# Design review: a minibinder for a Rhodobacterales sigma factor

A tryptophan, lying near a phenylalanine and several methionines, marked the binding site on this putative RNA polymerase sigma factor from Rhodobacterales. The site was largely helical, with polar and charged side chains beside the hydrophobic ones.

Target sequence: MTDQAGVQSAHQSAHQSDADLLAAFACGDRGAAMALTQRLTPRVLGQAHRMLGSRTEAEDVAQDAMMRLWKIAPDWDGDRAQITTWLYRVVANLCTDRLRKSGRGVALDAIEEPSDPSKSAAQDMQDSARSAALHSALANLPDRQAQAVALRHLEELGNPQIATIMDTNVRTVESLIARGKRALIAKLAARKDELGYDDDHG

Starting minibinder, 74 residues: MEEEILKKITEKGVIVLIKEGKNPVRLVFAGKDPEVLKIIKKVLKKIKPEDLTPEQMIMVNLVKRRYPEELKDV

Computed backbone of the complex, before any changes:
Amino acid sequence: MTDQAGVQSAHQSAHQSDADLLAAFACGDRGAAMALTQRLTPRVLGQAHRMLGSRTEAEDVAQDAMMRLWKIAPDWDGDRAQITTWLYRVVANLCTDRLRKSGRGVALDAIEEPSDPSKSAAQDMQDSARSAALHSALANLPDRQAQAVALRHLEELGNPQIATIMDTNVRTVESLIARGKRALIAKLAARKDELGYDDDHG
Amino acid sequence: MEEEILKKITEKGVIVLIKEGKNPVRLVFAGKDPEVLKIIKKVLKKIKPEDLTPEQMIMVNLVKRRYPEELKDV
């Protein structure tokens, strides 16, 4: 028996729950919207960036995910749901949608400026190539395998939490991860063989 | 000044639509061009938090996270 009973105009405390802030936002509290934005946007941005490898695409996903949160706020059922669990699922789905639609080059077509161009441009170019290989390989997995692998190994979540996020059971999550990892390793190995080598030391 | 910002479109810049709509802020990509960042900083200082829509709150947050040192005073 639980609701977000007692919607409050509280909007600045870091220890207020996401559910309380979302209820306040639904009632028009702009401070709650700002607090949720500051708290949640970095999480969704980081998740999307790890899965997509492109900062600009991750920013688009983060904006889309947060807009979806705003849209559901009036109808949010906080009885047994966690906003962060819901966001993990929304972001994972938006990411696989992008990977699937541009599976040949979603990460390879992105042009990203290095985060510190004066310090290590050559290293950033190598990291981008390795990241592009990973994200291209993820794009070739079935969506749920890519999501489960990303949640387990990029977000470092436990299988019970992943099962909740993906709305399935732990045994299914274990199977998706095992199959996804095997396929990912095989595709990365084939890509390295196809490219022949890493020229970085030459 | 703000109207001139609305017309700036670059392959690696920011499109800021302050005056065309009801104070929208659209950020595509800003790079680390000091002149573009000065304009962004000036625009963000003029925007009152009460005037931001929830969509614009997200966009402002994302741009501040992309340029944290350059925009820390905003």

No experiment backs the structures or binding outcomes described here; all are predictions.

## Binder helix 4 and the loop before it

The first design changed binder Phe29 to Lys, Asp51 to Gly and Leu62 to Asn, and it scored far below the start. Leu62 had rested against target Thr41, Leu45, Glu59 and Gln63, while the other two only grazed the target. The variant could not be placed reliably. Lost leucine packing was a plausible cause, though no change was isolated.

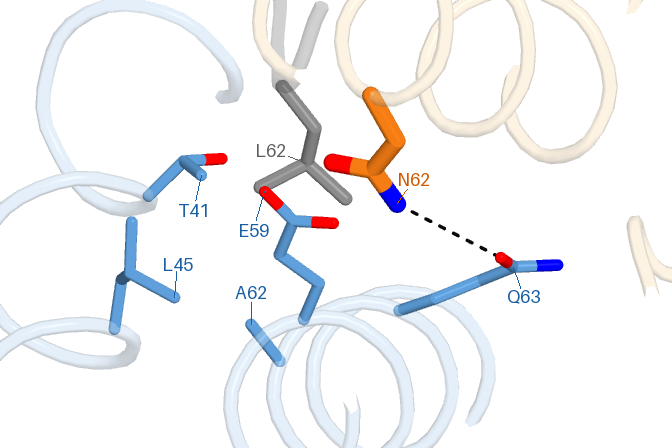
Binder Leu62 to Asn, with the old side chain in gray, the new in orange, and target Thr41, Leu45, Glu59, Ala62 and Gln63 in blue. Only one of the repeated predictions is pictured each time, with dashes for its possible hydrogen bonds; only those that persist from model to model count as bonds in the text.

Changing Glu50 to His, Asp51 to Leu and Arg66 to Met was predicted to destabilize the complex greatly. The two acidic loop residues had merely brushed target Arg30, but Arg66 had formed a salt bridge with target Glu59, which methionine cannot do. With no dependable structure, the cause remained open.

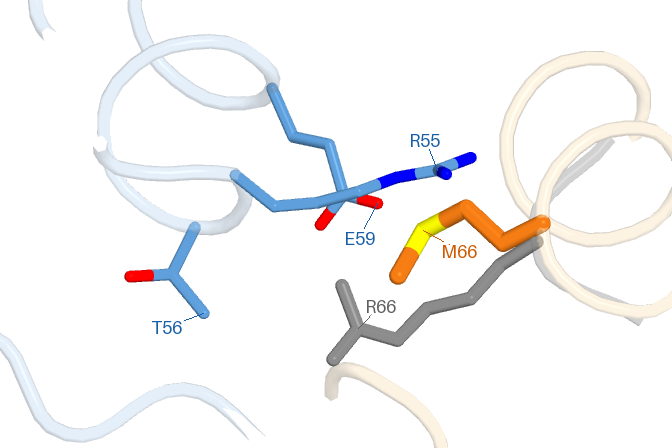
Binder Arg66 to Met, laid onto the earlier pose, beside target Arg55, Thr56 and Glu59.

With Leu62 to His alone, predicted affinity decreased sharply. No clear binding arrangement emerged. A rigid, polar ring probably suited the space beside target Thr41 and Leu45 much less than an aliphatic side chain did.

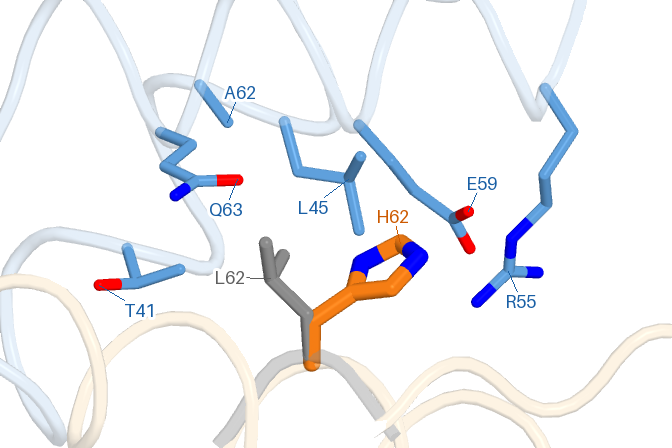
Binder Leu62 to His, laid onto the earlier pose, near target Thr41, Leu45, Glu59 and Gln63.

Ile58 to Met was computed to be highly unfavorable. The isoleucine had sat among target Gln63, Met66, Met67 and Trp70, and the variant's placement was uncertain. Since methionine is also hydrophobic, the compact, branched shape of isoleucine seemed to matter.

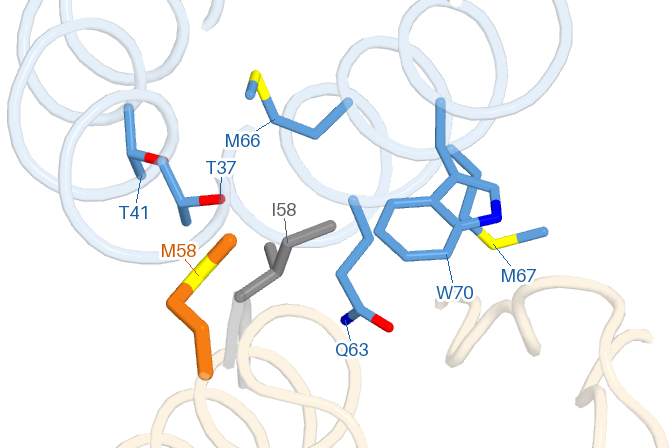
Binder Ile58 to Met among target Gln63, Met66, Met67 and Trp70.

A design combining Leu52 to Trp, Met57 to Trp and Leu62 to Ser scored far below the start. Leu52 had made a backbone hydrogen bond to target Arg30, and Met57 had covered target Arg30, Ala33 and Met34. No trustworthy complex resulted. Added bulk, lost packing at position 62, or both could have been responsible.

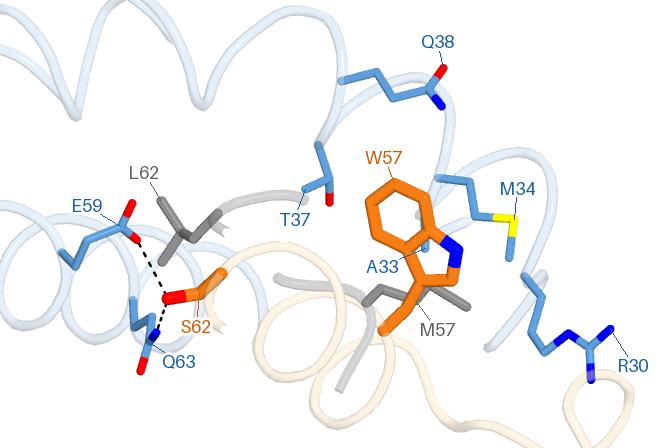
Binder Met57 to Trp and Leu62 to Ser, with target Arg30, Ala33, Met34, Glu59 and Gln63.

Pairing Phe29 to Ser with Met57 to Trp decreased predicted affinity steeply. The binder again lacked a reliable position. Phe29 had hardly reached target Thr56, so suspicion fell on the large indole replacing a flexible methionine, although that change was never tried alone.

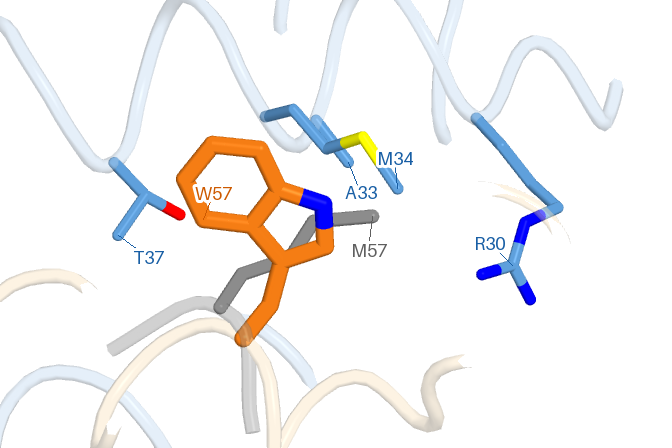
Binder Met57 to Trp against target Arg30, Ala33, Met34 and Thr37.

Pro49 to Lys with Pro54 to Ile was predicted to destabilize the complex severely. Pro49 had only skimmed target Arg30, whereas Pro54 had lain against target Phe25 and Trp70, with a backbone hydrogen bond to the latter. The new contacts could not be established. Removing both prolines may have loosened the approach to helix 4. The start remained the running best.

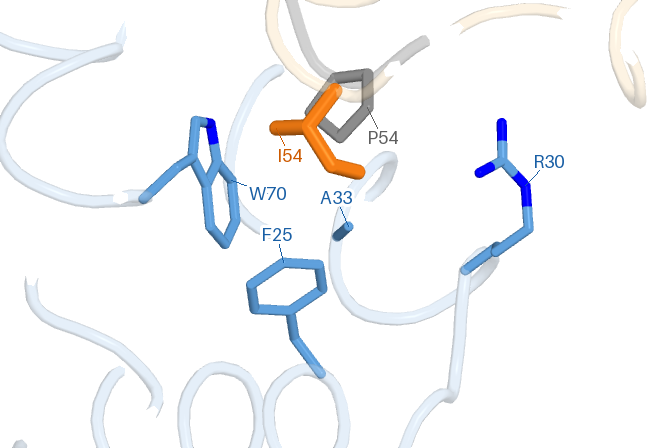
Binder Pro54 to Ile near target Phe25, Arg30, Ala33 and Trp70.

## Binder helix 2 and its neighboring loop

Val25 to Ser scored above the start and became the running best. Valine had made no lasting target contact, and serine only brushed target Gln63. A small polar residue may have suited this polar edge, but so faint a contact did not explain the gain.

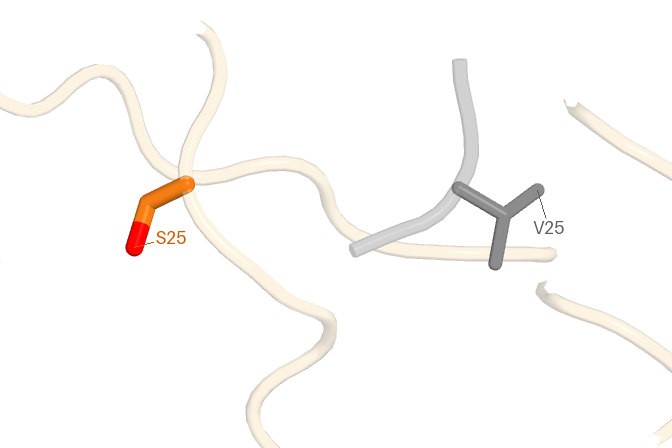
Binder Val25 to Ser, with the old binder laid onto the new pose and no target residue close enough to draw.

Asn23 to Ser left predicted affinity about the same and was not kept. Neither side chain engaged the target steadily from this loop position.

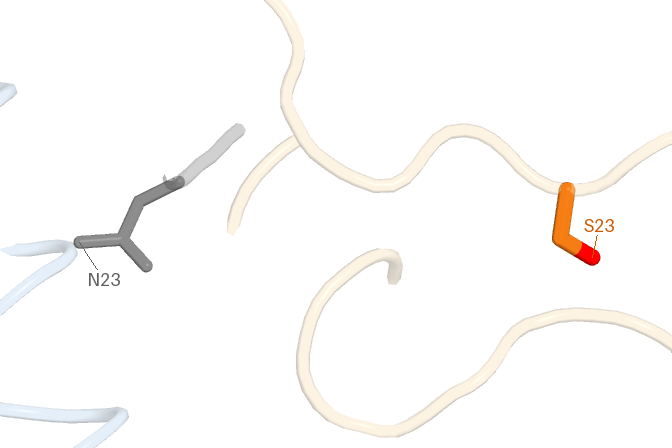
Binder Asn23 to Ser, with the old binder laid onto the new pose and no target residue within drawing range.

Val28 to Ala scored about level with the running best and was set aside. Alanine settled against target Thr56, where valine had held no consistent contact, but this brought no evident benefit.

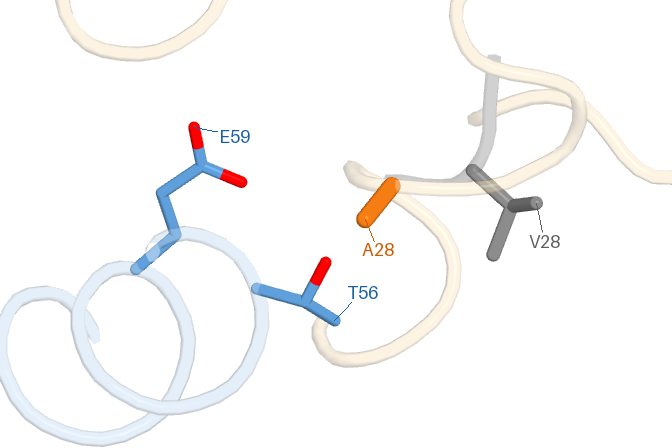
Binder Val28 to Ala near target Thr56 and Glu59, with the old binder laid onto the new pose.

## The patch around target Pro42

Binder Arg65 to Phe was computed to be strongly unfavorable. Both side chains lay against target Pro42, but binder Pro54 lost its backbone hydrogen bond to target Trp70, and binder Asn61 parted from target Thr41. The stiff ring may have shifted helix 4.

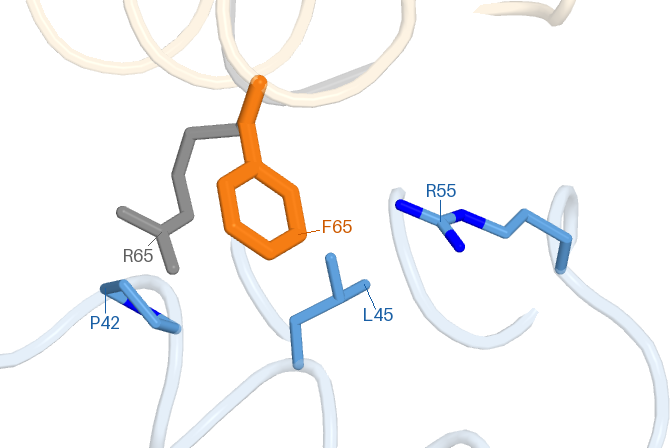
Binder Arg65 to Phe near target Pro42, Leu45 and Arg55, with the old binder laid onto the new pose.

Asn23 to Ser with Arg65 to Leu was computed to be roughly neutral, and the running best stood. Ser23 stayed clear of the target, while Leu65 reached target Pro42 and Leu45. Position 65 therefore seemed not to require a charge. Binder Asn61 left target Thr41 here too, so that loss was unlikely to explain the phenylalanine result.

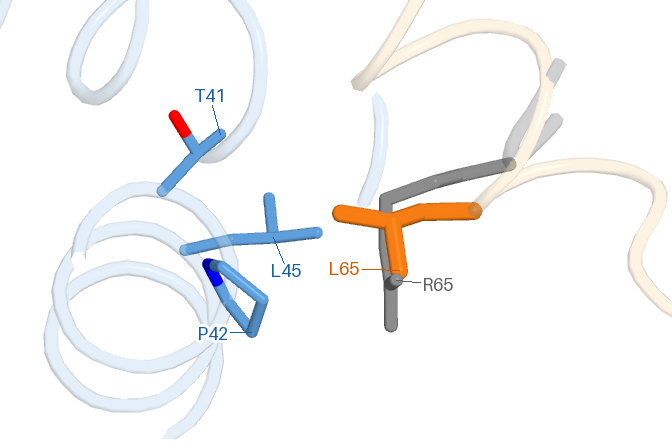
Binder Arg65 to Leu beside target Thr41, Pro42 and Leu45.

## Target Thr56 to Gln63 and the aromatic patch

With binder Asn23 to Ser and Phe29 to Gln, predicted affinity increased greatly, and both changes were carried forward. Neither position had held a steady contact in the running best. Now Gln29 packed against and hydrogen-bonded to target Thr56, binder Ser23 and Gly21 made backbone hydrogen bonds to target Gln63, and binder Pro24 met target Asp60 and Gln63. The salt bridge from binder Arg66 to target Glu59 was lost.

Because Ser23 alone had been neutral, the gain probably depended on Gln29, perhaps with help from the serine. An amide can pair with a threonine hydroxyl, as a phenyl ring cannot, and this may have seated helix 2 as a second binding surface.

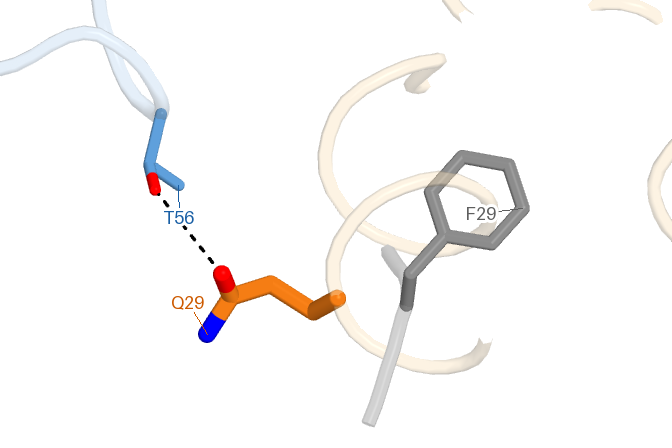
Binder Phe29 to Gln next to target Thr56.

Lys22 to Gln, Pro54 to Ile and Leu62 to Phe together scored far below the running best. Position 22 still grazed target Gln63, and Ile54 retained target Phe25 and Trp70. Phe62 kept target Thr41 but exchanged Leu45 and Glu59 for Ala62 and Gln63. New contacts elsewhere, including a hydrogen bond from binder Ser23 to target Asp60, did not compensate. A poorly fitting ring was plausible, but Ile54 could also have contributed.

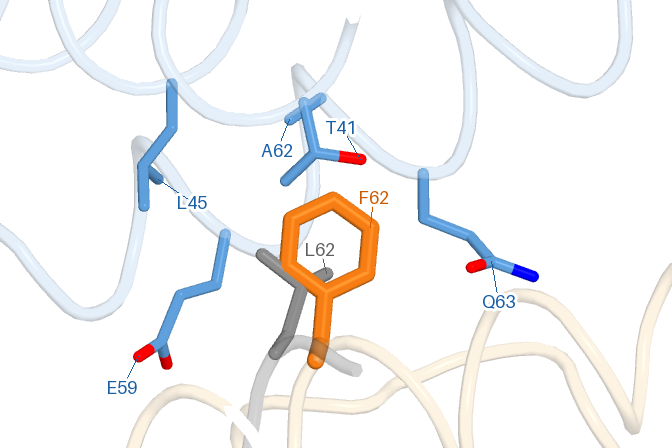
Binder Leu62 to Phe among target Thr41, Leu45, Glu59, Ala62 and Gln63.

Ser25 to Gly was predicted to destabilize the complex. By this stage the serine leaned on target Thr56 and hydrogen-bonded to target Asp60 through both backbone and side chain. Glycine retained only the backbone bond, suggesting that the hydroxyl was useful, though glycine may also have loosened the helix.

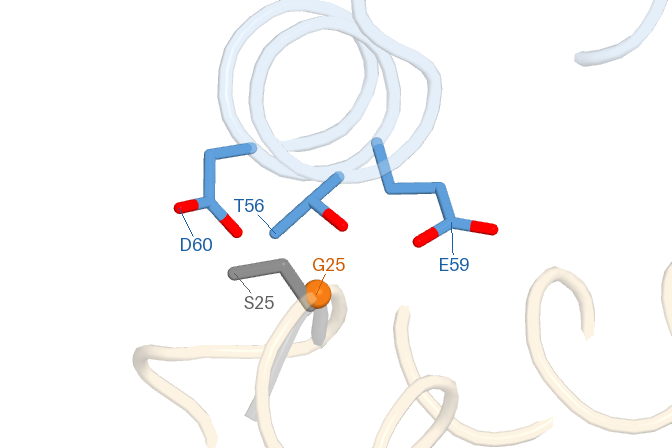
Binder Ser25 to Gly beside target Thr56, Glu59 and Asp60.

Val16 to Glu, Val28 to Ala and Pro54 to Tyr were together predicted to stabilize the complex, and all three entered the running best. Position 16 stayed off the interface, and Ala28 touched target Glu59 less than valine had. Tyr54 kept target Phe25 and traded Trp70 for Arg30 and Ala33. Binder Pro49 gained a backbone hydrogen bond to target Arg30, and binder Leu62 gained target Ala62 and Gln63. The broad tyrosine ring may have covered its patch better, but the credit could not be divided.

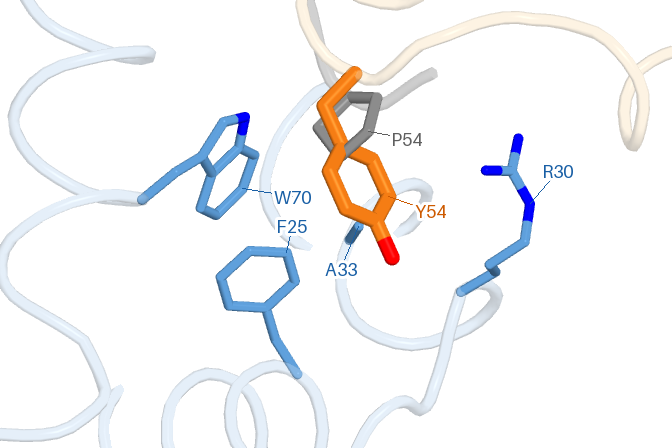
Binder Pro54 to Tyr with target Phe25, Arg30, Ala33 and Trp70.

## Around target Leu45, Arg55 and Glu59

Binder Gln29 to His with Leu62 to Tyr was computed to be very unfavorable. Gln29 had rested on target Thr56, and Leu62 on target Leu45, Ala62 and Gln63. The variant had no credible placement. Either change might have been at fault, though every design with a ring at position 62 had fared poorly.

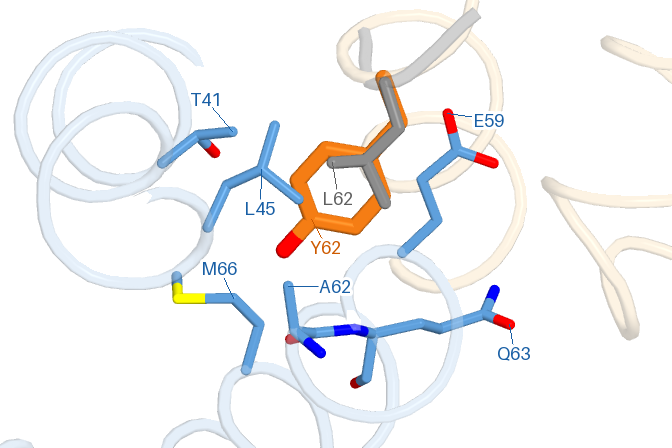
Binder Leu62 to Tyr near target Thr41, Leu45, Ala62, Gln63 and Met66.

Arg66 to Pro decreased predicted affinity by a wide margin. In the running best, arginine again formed a salt bridge with target Glu59 and lay against target Arg55 despite their like charges. Proline scarcely reached either, and binder Arg65 lost its backbone hydrogen bond to target Arg55. Proline probably distorted helix 4 as well as removing contacts.

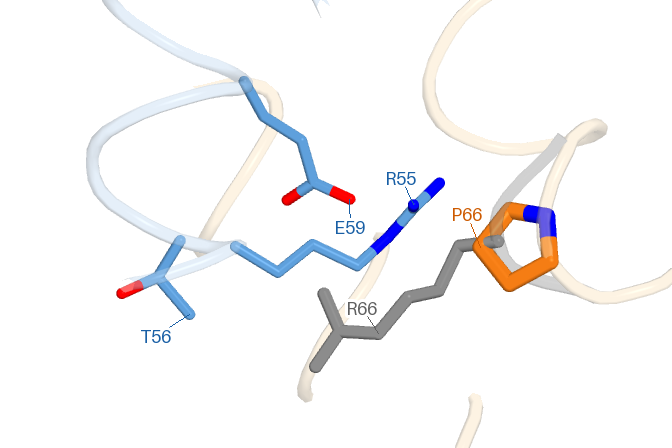
Binder Arg66 to Pro beside target Arg55, Thr56 and Glu59.

## The whole interface

The best design overall carried Val16 to Glu, Asn23 to Ser, Val25 to Ser, Val28 to Ala, Phe29 to Gln and Pro54 to Tyr. It scored far above the start, and its interface was predicted with confidence.

Final sequence: MEEEILKKITEKGVIELIKEGKSPSRLAQAGKDPEVLKIIKKVLKKIKPEDLTYEQMIMVNLVKRRYPEELKDV

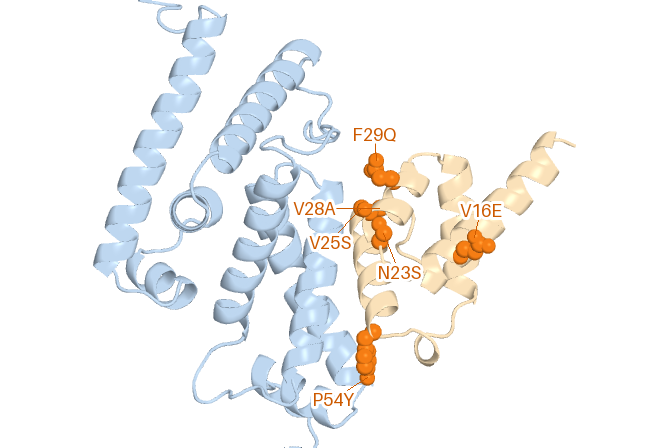
The final complex, with the target in pale blue, the binder in pale orange and side chains that differ from the start as orange spheres.

The predictions favored a binder whose helix 4 supplied closely fitted hydrophobic side chains: branched Ile58 against target Met66, Met67 and Trp70, aliphatic Leu62 beside target Leu45, and flexible Met57 over target Ala33 and Met34. Tyrosine at position 54 was accommodated beside target Phe25. Further along, position 65 accepted arginine or leucine against target Pro42, and Arg66 faced target Glu59, although their salt bridge was absent from one much improved design.

On helix 2, the predictions favored neutral polar side chains, with a small hydroxyl at position 25 for target Asp60 and an amide at position 29 for target Thr56. Single changes argued against glycine at 25, methionine at 58, histidine at 62, phenylalanine at 65 and proline at 66. Combined changes argued, less firmly, against isoleucine at 54, tryptophan at 57, and small polar or large aromatic replacements for Leu62.